A lone tryptophan, set on a β-strand among other aromatic and many acidic side chains, marks this binding site on a GNAT family N-acetyltransferase from a Paracoccaceae bacterium. The binder is a 73-residue minibinder. All structures and binding effects described here are model predictions, and experiments could show something different.

Target sequence: MTNPDSSLMLKQATLYDQDKIYRWLACSDATPEMLGPPTFPDAPVPTYEEFCDDYNDEAFLDHGDFRLFLIVVDQEEIGAVSYFIRDQVAELDLWIASKHNWNKGYGSSALITAIGKLKREEKVDILIIRPSARNKRAVASYQKAGFEHYNPDKHDIPQWCLTENLDYEDAVVLVQFVNDPIL

Starting binder: MKRYEIVKKMKKVLEEFKKKHPDIKLEYTAYPGGVYGGFGKVSIKFLDDDNDEESKKLKKIIAKLYKEKRKAR

Modelled complex:
Amino acid sequence: MTNPDSSLMLKQATLYDQDKIYRWLACSDATPEMLGPPTFPDAPVPTYEEFCDDYNDEAFLDHGDFRLFLIVVDQEEIGAVSYFIRDQVAELDLWIASKHNWNKGYGSSALITAIGKLKREEKVDILIIRPSARNKRAVASYQKAGFEHYNPDKHDIPQWCLTENLDYEDAVVLVQFVNDPIL
Amino acid sequence: MKRYEIVKKMKKVLEEFKKKHPDIKLEYTAYPGGVYGGFGKVSIKFLDDDNDEESKKLKKIIAKLYKEKRKAR
Repeated sequence: MTNPDSSLMLKQATLYDQDKIYRWLACSDATPEMLGPPTFPDAPVPTYEEFCDDYNDEAFLDHGDFRLFLIVVDQEEIGAVSYFIRDQVAELDLWIASKHNWNKGYGSSALITAIGKLKREEKVDILIIRPSARNKRAVASYQKAGFEHYNPDKHDIPQWCLTENLDYEDAVVLVQFVNDPIL
Repeated sequence: MKRYEIVKKMKKVLEEFKKKHPDIKLEYTAYPGGVYGGFGKVSIKFLDDDNDEESKKLKKIIAKLYKEKRKAR
């Protein structure tokens, strides 16, 4: 995109957004596509208490290693994107809250926007995202944003990217290098 | 044991280690499971060499807890 419409923006999430993010995660028509049985028994839908313990006030800080943003398109909050930074690697996560916002390029656009923000504001060399292989839509969307499957013959990334804190039994590691030339 | 209880146990183990071994430069970050519905993540970093016996013991304990977290419901 050489001159994109600037309708998609990232807005710093605050603790006032906690309840809304829970409802997006647990109580939307998109929820079964990422969480819970039958497709994702290994990634259960959290209870409100479990979510709030996890997404506490520290998760909503506007600084530090973990950042959380609302995705806004034409003044509609449509989902969330986050990143966690360790060892000059940023791990991203992405959620588009309702299916009526799917197939419009918003997932890929949100990732590209977040990556642009990371390049300007953070010292990172490597970007990763680690979805379930079962979520073929998400994987395709991430590849459209410039991610590719981790290849040990080609990519040198920290071991924790492969082994720590995986959310799914069949998680795949998708990578992008911040300064790689565009092919 | 539920995933969030395992995360709380990881944090407790790490804080107790830091108190018992203040000369070992250990940092950790606890952060949300992200928008994919994971429950709490813990990232651990030794700032110096981690080949002493106490750091090795800690790494084994934490590795076991990561394994339990993956299997938890």

The binder has two helices and two strands, and a glycine-rich loop between the strands lies along target D54 and Y55. Each mutant is made from, and compared with, the best design so far, called the reference. Substitutions are always in the binder.

The first mutant combines K8L and Y31V. K8, in helix 1, only grazes target D53, while Y31, in strand 1, rests against target F66 and F84. The pair greatly weakens predicted binding and is dropped. The model cannot place this mutant reliably. Valine may be too short to cover the two phenylalanines, though K8L could also contribute.

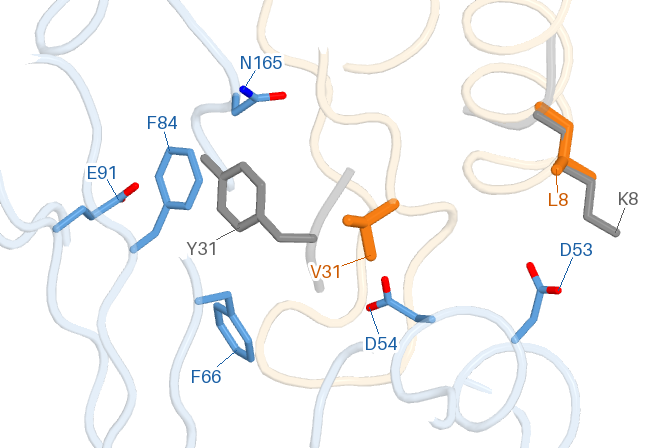
Y31V and K8L laid onto the reference pose near target D53, F66 and F84, with old side chains gray, new ones orange and target residues blue. Throughout, dashed lines are the polar contacts of just the one model drawn; only those that persist from model to model count as bonds in the text.

Y31R replaces the same tyrosine, alongside V35L in the loop, where valine touches target D93, L94 and W95 and its backbone hydrogen-bonds to Y55. The predicted interaction is essentially unaffected, so the reference stays. R31 keeps target F84 and forms a salt bridge with E91, but loses F66 and approaches the positive R130. L35 reaches a largely hydrophobic pocket including target L68, A80 and V81. Gains and losses may cancel.

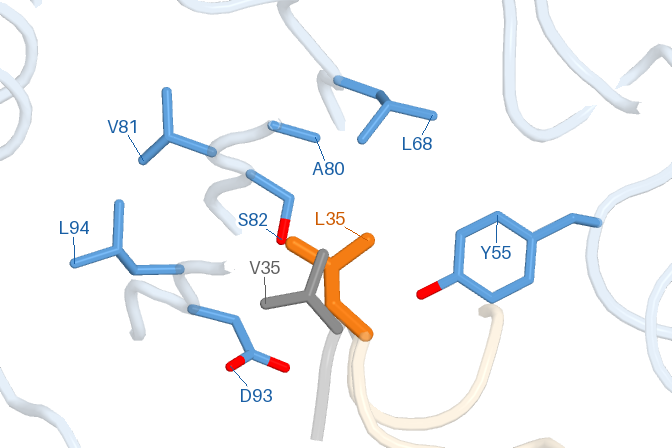
V35L among target Y55, L68, A80, V81, D93 and L94.

V35A shortens that valine, and Y36F removes the hydroxyl from its neighbor, which contacts target M34 and D93 and hydrogen-bonds to Y142. Put simply, the binder is expected to stick about as tightly as before, and neither substitution is kept. A35 still touches target W95, and F36 meets D93 and Y168. The bond to Y142 appears dispensable in this combination.

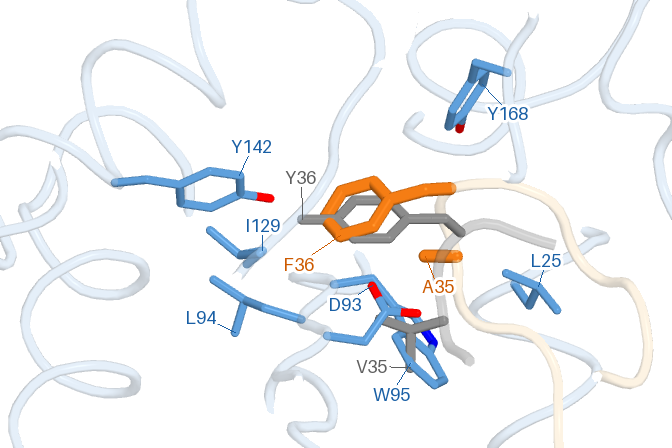
Y36F and V35A with target D93, W95, Y142 and Y168.

Y36V removes that ring altogether and comes with I44V and K69G. I44, in strand 2, makes a backbone hydrogen bond to target R86, and K69, in helix 2, brushes target N165. Per the model, binding moves upward, and this mutant becomes the reference. V36 settles against target L35, A43 and D167, V44 keeps the backbone bond, and G69 has no lasting contact. Binder G38 gains a backbone bond to target D54, and binder Y66 bonds to the backbone of N165 and L166. A smaller residue 36 may let the loop reseat, but the credit cannot be divided.

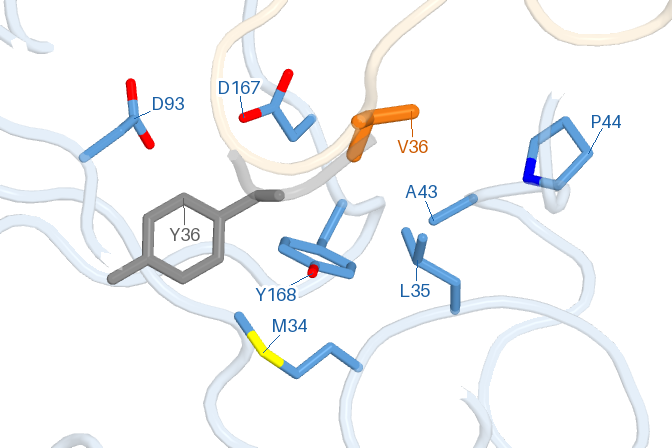
Y36V beside target M34, L35, A43 and D167.

V44Q and Y66E alter the valine bonded to target R86 and the helix 2 tyrosine bonded to N165 and L166. Together they sharply weaken modelled binding and are discarded. No dependable pose emerges. Glutamate gives up the ring and brings negative charge toward an acidic target loop, a plausible cost, although glutamine may also disturb strand 2.

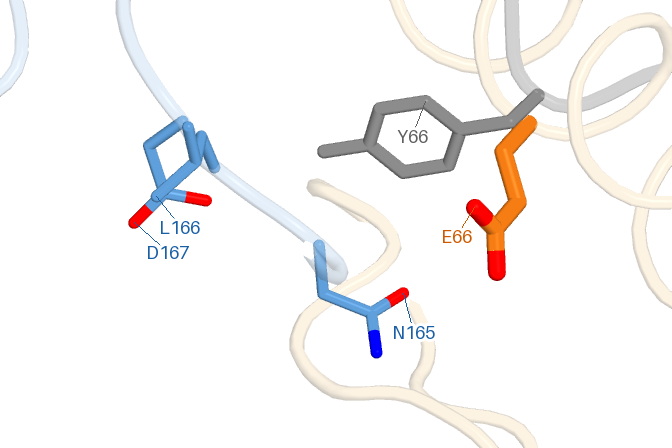
Y66E laid onto the reference pose by target N165, L166 and D167.

The next mutant carries Y4H and R70N. Y4, in helix 1, now lies against target D53, while R70, in helix 2, forms a salt bridge with target D42 and bonds to the L166 backbone. The predicted interaction benefits, and both substitutions enter the reference. H4 only skims target E50. N70 touches target L166 and bonds to the backbone of T163 and L166, while binder Y66 shifts to E164. A short amide may suit this stretch of backbone, though its effect is not separated from that of histidine.

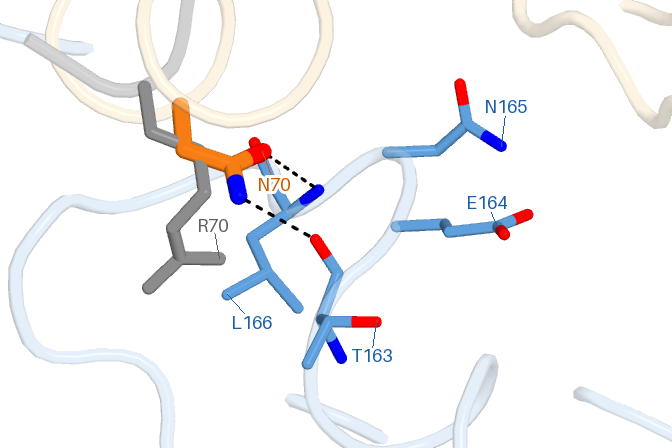
R70N near target T163, E164 and L166, with the earlier binder laid onto the new pose.

R3N and H4Y both fall in helix 1, where R3 bonds to the backbone of target L166 and H4 lightly touches E50. The model has this binder sticking far less tightly, so the reference stands. N3 makes no stable contact, Y4 returns to target D53, and binder N70 loses its hold on T163 and L166. These contacts do not show which substitution is responsible.

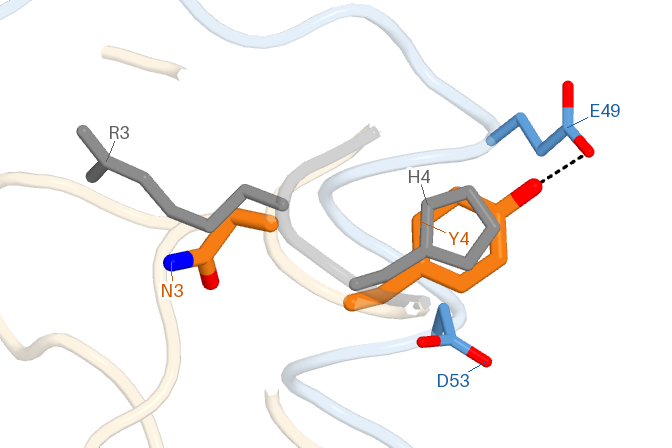
R3N and H4Y near target E49 and D53, with the earlier binder laid onto the new pose.

R3N, again replacing the arginine bonded to target L166, is now paired with T29W in strand 1, where threonine touches target F84. Computed binding moves upward, making this the new reference. N3 again has no stable partner, but W29 spreads across target D65, F84 and R86 and hydrogen-bonds to D65. Binder Y31 also gains a bond to target N165. The indole, with its broad face and NH donor, is the likelier source of the gain, although it is not tested alone.

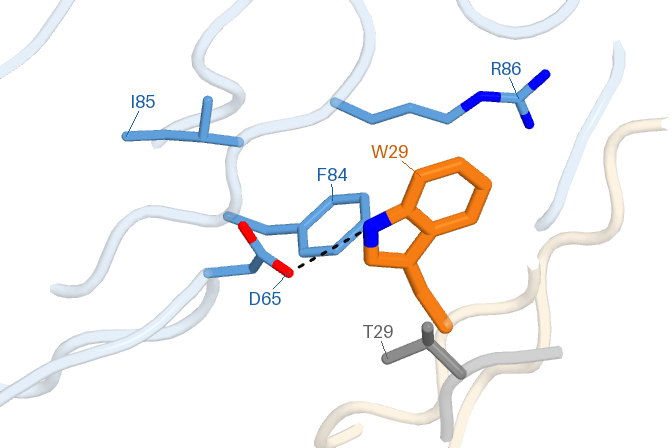
T29W against target D65, F84 and R86.

P32N changes a loop proline nestled against target Y55, A59 and F66. With it comes R73I, at the terminal arginine that touches target P44 and bonds to the backbone of D42 and D167. The pair is predicted to weaken binding severely and is set aside. The model finds no trustworthy placement. Asparagine lacks proline's rigidity and nonpolar ring, and isoleucine has no side-chain donors, so either could be at fault.

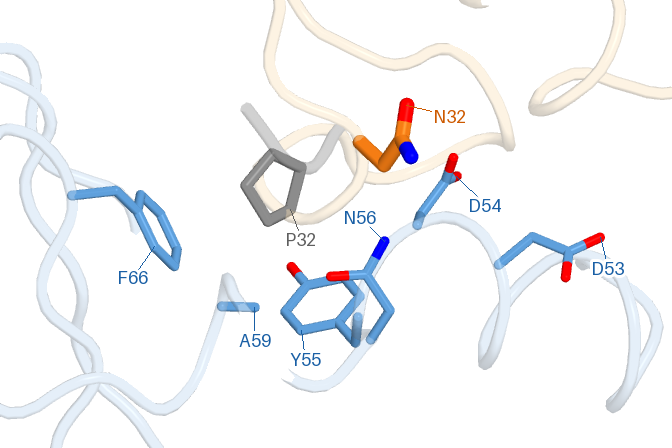
P32N near target Y55, A59 and F66.

H4Y returns, this time with K8H. H4 now hydrogen-bonds to target D53, and K8 has no persistent contact. The modelled interaction is largely unaffected, and the reference is retained. Y4 leans on target D53 without that bond, and H8 remains uninvolved. Since R3N and H4Y coexist here without harm, their earlier loss seems to depend on the rest of the binder.

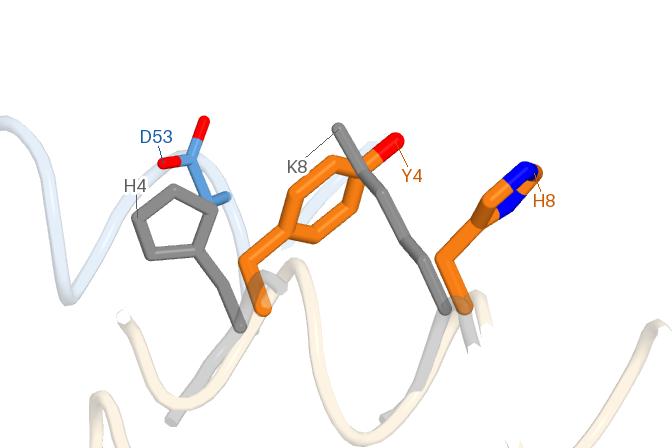
H4Y and K8H with target D53.

W29V, Y31R and G38A come together. W29 covers target D65, F84 and R86, Y31 contacts F66, F84 and N165, and the G38 backbone bonds to D54. In short, the binder is predicted to hold on much less tightly, and all are rejected. V29 retains only target F84, R31 again trades F66 for E91, and the backbone bonds from binder positions 38 and 39 to D54 disappear. Y31R was tolerated in an earlier combination, so the lost indole or a crowded loop is the more likely cause.

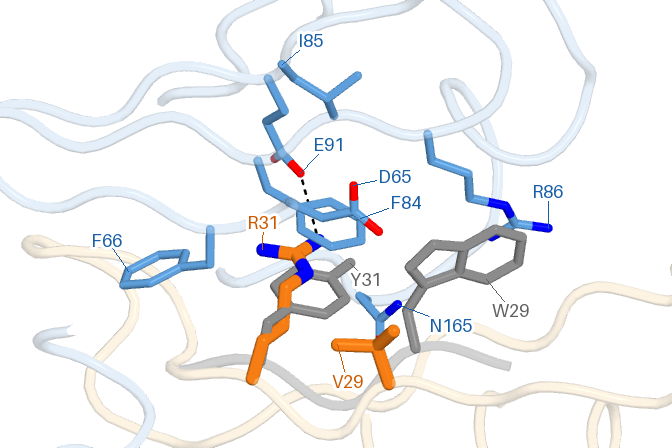
Y31R and W29V near target D65, F66, F84, R86 and E91.

V35M and V44A replace two valines, the first now against target M34 and L35, the second just brushing R86 and E164. Per the model, binding moves steeply downward, and neither is adopted. M35 enters the pocket at target L68, A80 and V81, while A44 stays marginal. Binder K41 and R73 lose bonds to the target backbone at N165 and D42, respectively. Filling the pocket may shift other contacts, or alanine may support the strand poorly.

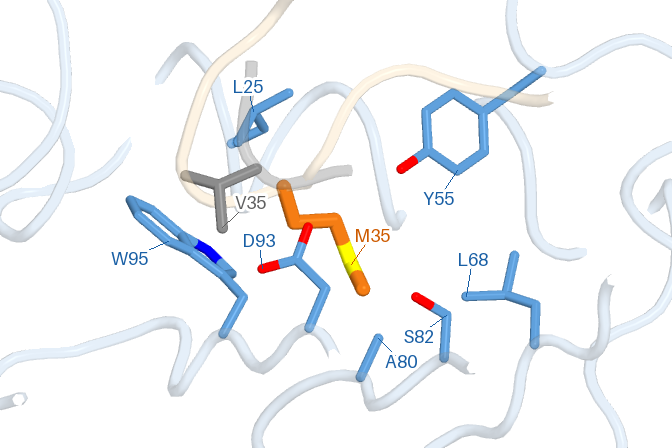
V35M among target Y55, L68, A80, D93 and W95.

Y31W, G33N and G37E enlarge three residues. Y31 lies on target F66 and F84, the G33 backbone bonds to D54, and G37 sits loosely by L25, P46, F51, D54 and Y55. The combination greatly weakens predicted binding and is not kept. Its pose is too uncertain to read. The loop may need glycine's small size and flexibility, and glutamate near target D54 could add repulsion.

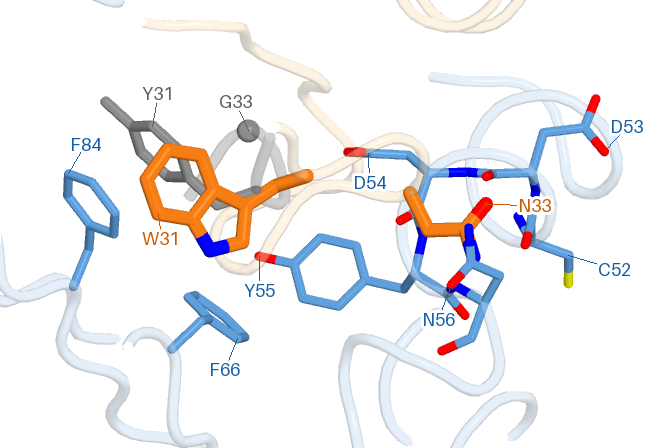
Y31W and G33N laid onto the reference pose near target D54, Y55, F66 and F84.

K11R changes a helix 1 lysine that grazes target E58, and R73D reverses the charge of the arginine bonded to target D42 and D167. The computed interaction suffers badly, leaving the reference in place. Neither new residue holds a contact. Because K11R is conservative and peripheral, losing the arginine's hydrogen bonds is the more probable cause.

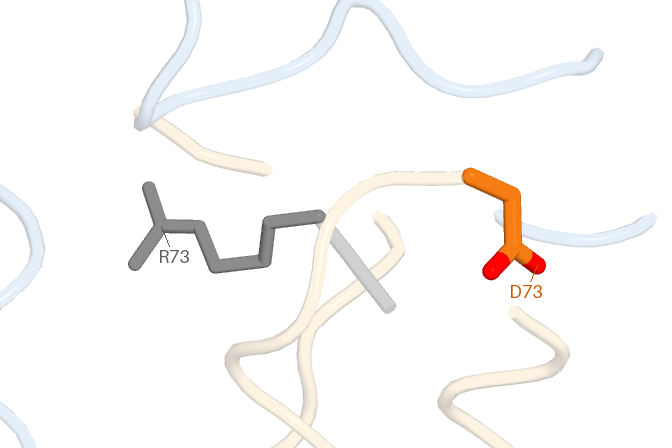
R73D, with the earlier binder laid onto the new pose and no target residue near enough to draw.

H4L removes the histidine bonded to target D53, and I24K changes a loop residue with no regular target contact. This binder is expected to stick far less tightly and is dropped. L4 hardly reaches target D53, K24 stays out of the interface, and binder K41 loses its bond to N165. Tyrosine also lacked the D53 bond and was tolerated with K8H, so that bond alone is a poor explanation. Lysine might instead disturb the binder's fold.

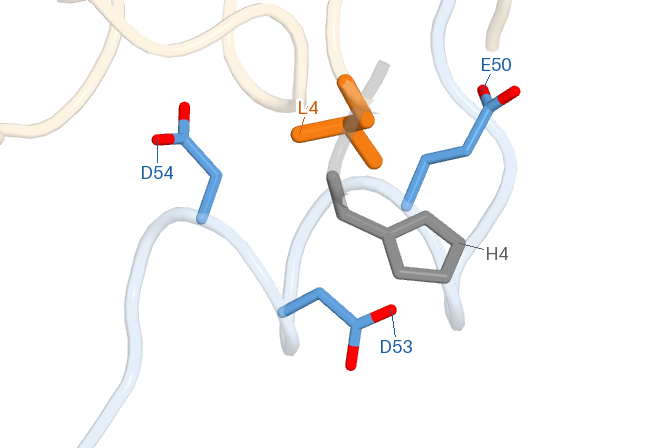
H4L near target E50, D53 and D54.

G33R, F39H and R73W are made together. The backbones of G33 and F39 bond to target D54, F39 and R73 touch P44, and R73 bonds to D42 and D167. Modelled binding falls a long way, so none is carried forward. The pose shifts, and R33 gains a salt bridge with target D167. However, H39 scarcely meets D54, binder G38 loses its bond there, and W73 keeps only P44. The new charge pair apparently cannot offset these losses.

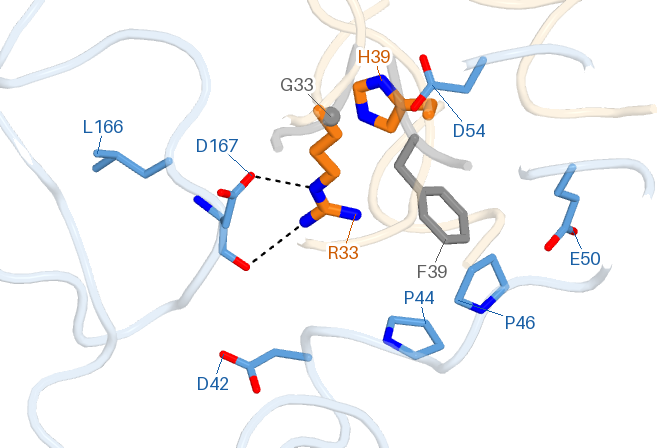
G33R and F39H near target P44, D54 and D167.

F39H and R73E replace the same two residues at target P44, joined by K41R in strand 2, where lysine bonds to target N165 and pairs with D167 close to R130. The substitutions strongly weaken predicted binding, and the reference holds. R41 forms salt bridges with target E91, D93 and D167, but H39 makes only glancing contact and E73 none that lasts. Every mutant lacking R73 fares much worse, which suggests it matters, though it is never changed alone.

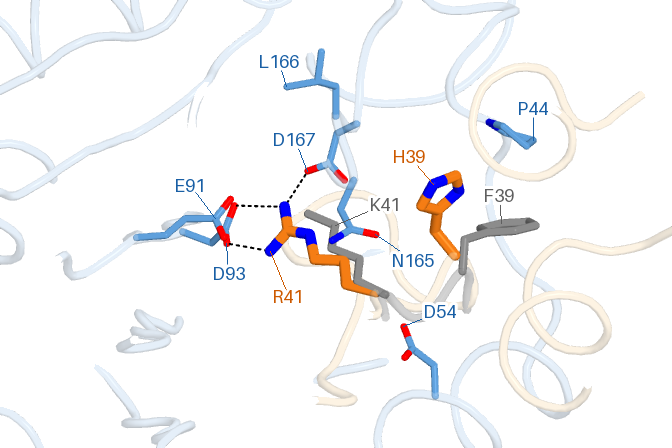
K41R and F39H near target P44, E91, D93 and D167.

The best design overall is the reference established by R3N and T29W, which also carries Y4H, Y36V, I44V, K69G and R70N. Its predicted binding is far better than that of the starting binder, and its interface is modelled with confidence.

Final binder: MKNHEIVKKMKKVLEEFKKKHPDIKLEYWAYPGGVVGGFGKVSVKFLDDDNDEESKKLKKIIAKLYKEGNKAR

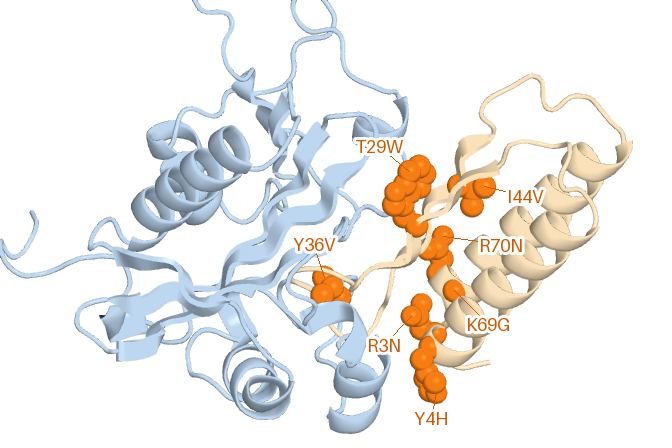
The final complex, with the target pale blue, the binder pale orange and side chains that differ from the start as orange spheres.

For this target, the predictions favor broad aromatic side chains on strand 1: tryptophan at binder position 29 over target D65, F84 and R86, and tyrosine at 31 over F66 and F84. They favor a loop with proline at 32, glycines that let the backbone bond to target D54 and Y55, a compact valine at 36 and phenylalanine at 39 against target P44. Binder K41 and R73 supply positive charge and hydrogen-bond donors around target D167, while binder V42, S43 and K45 tie strand 2 to target N165, R86 and D87.

The predictions argue against replacing the loop glycines, shrinking positions 29 or 31 to valine, and placing acids at 66 or 73. Neither a deeper reach from position 35 nor extra salt bridges brings a predicted gain in the mutants tried. Since every mutant combines substitutions, each preference for a single position remains an inference.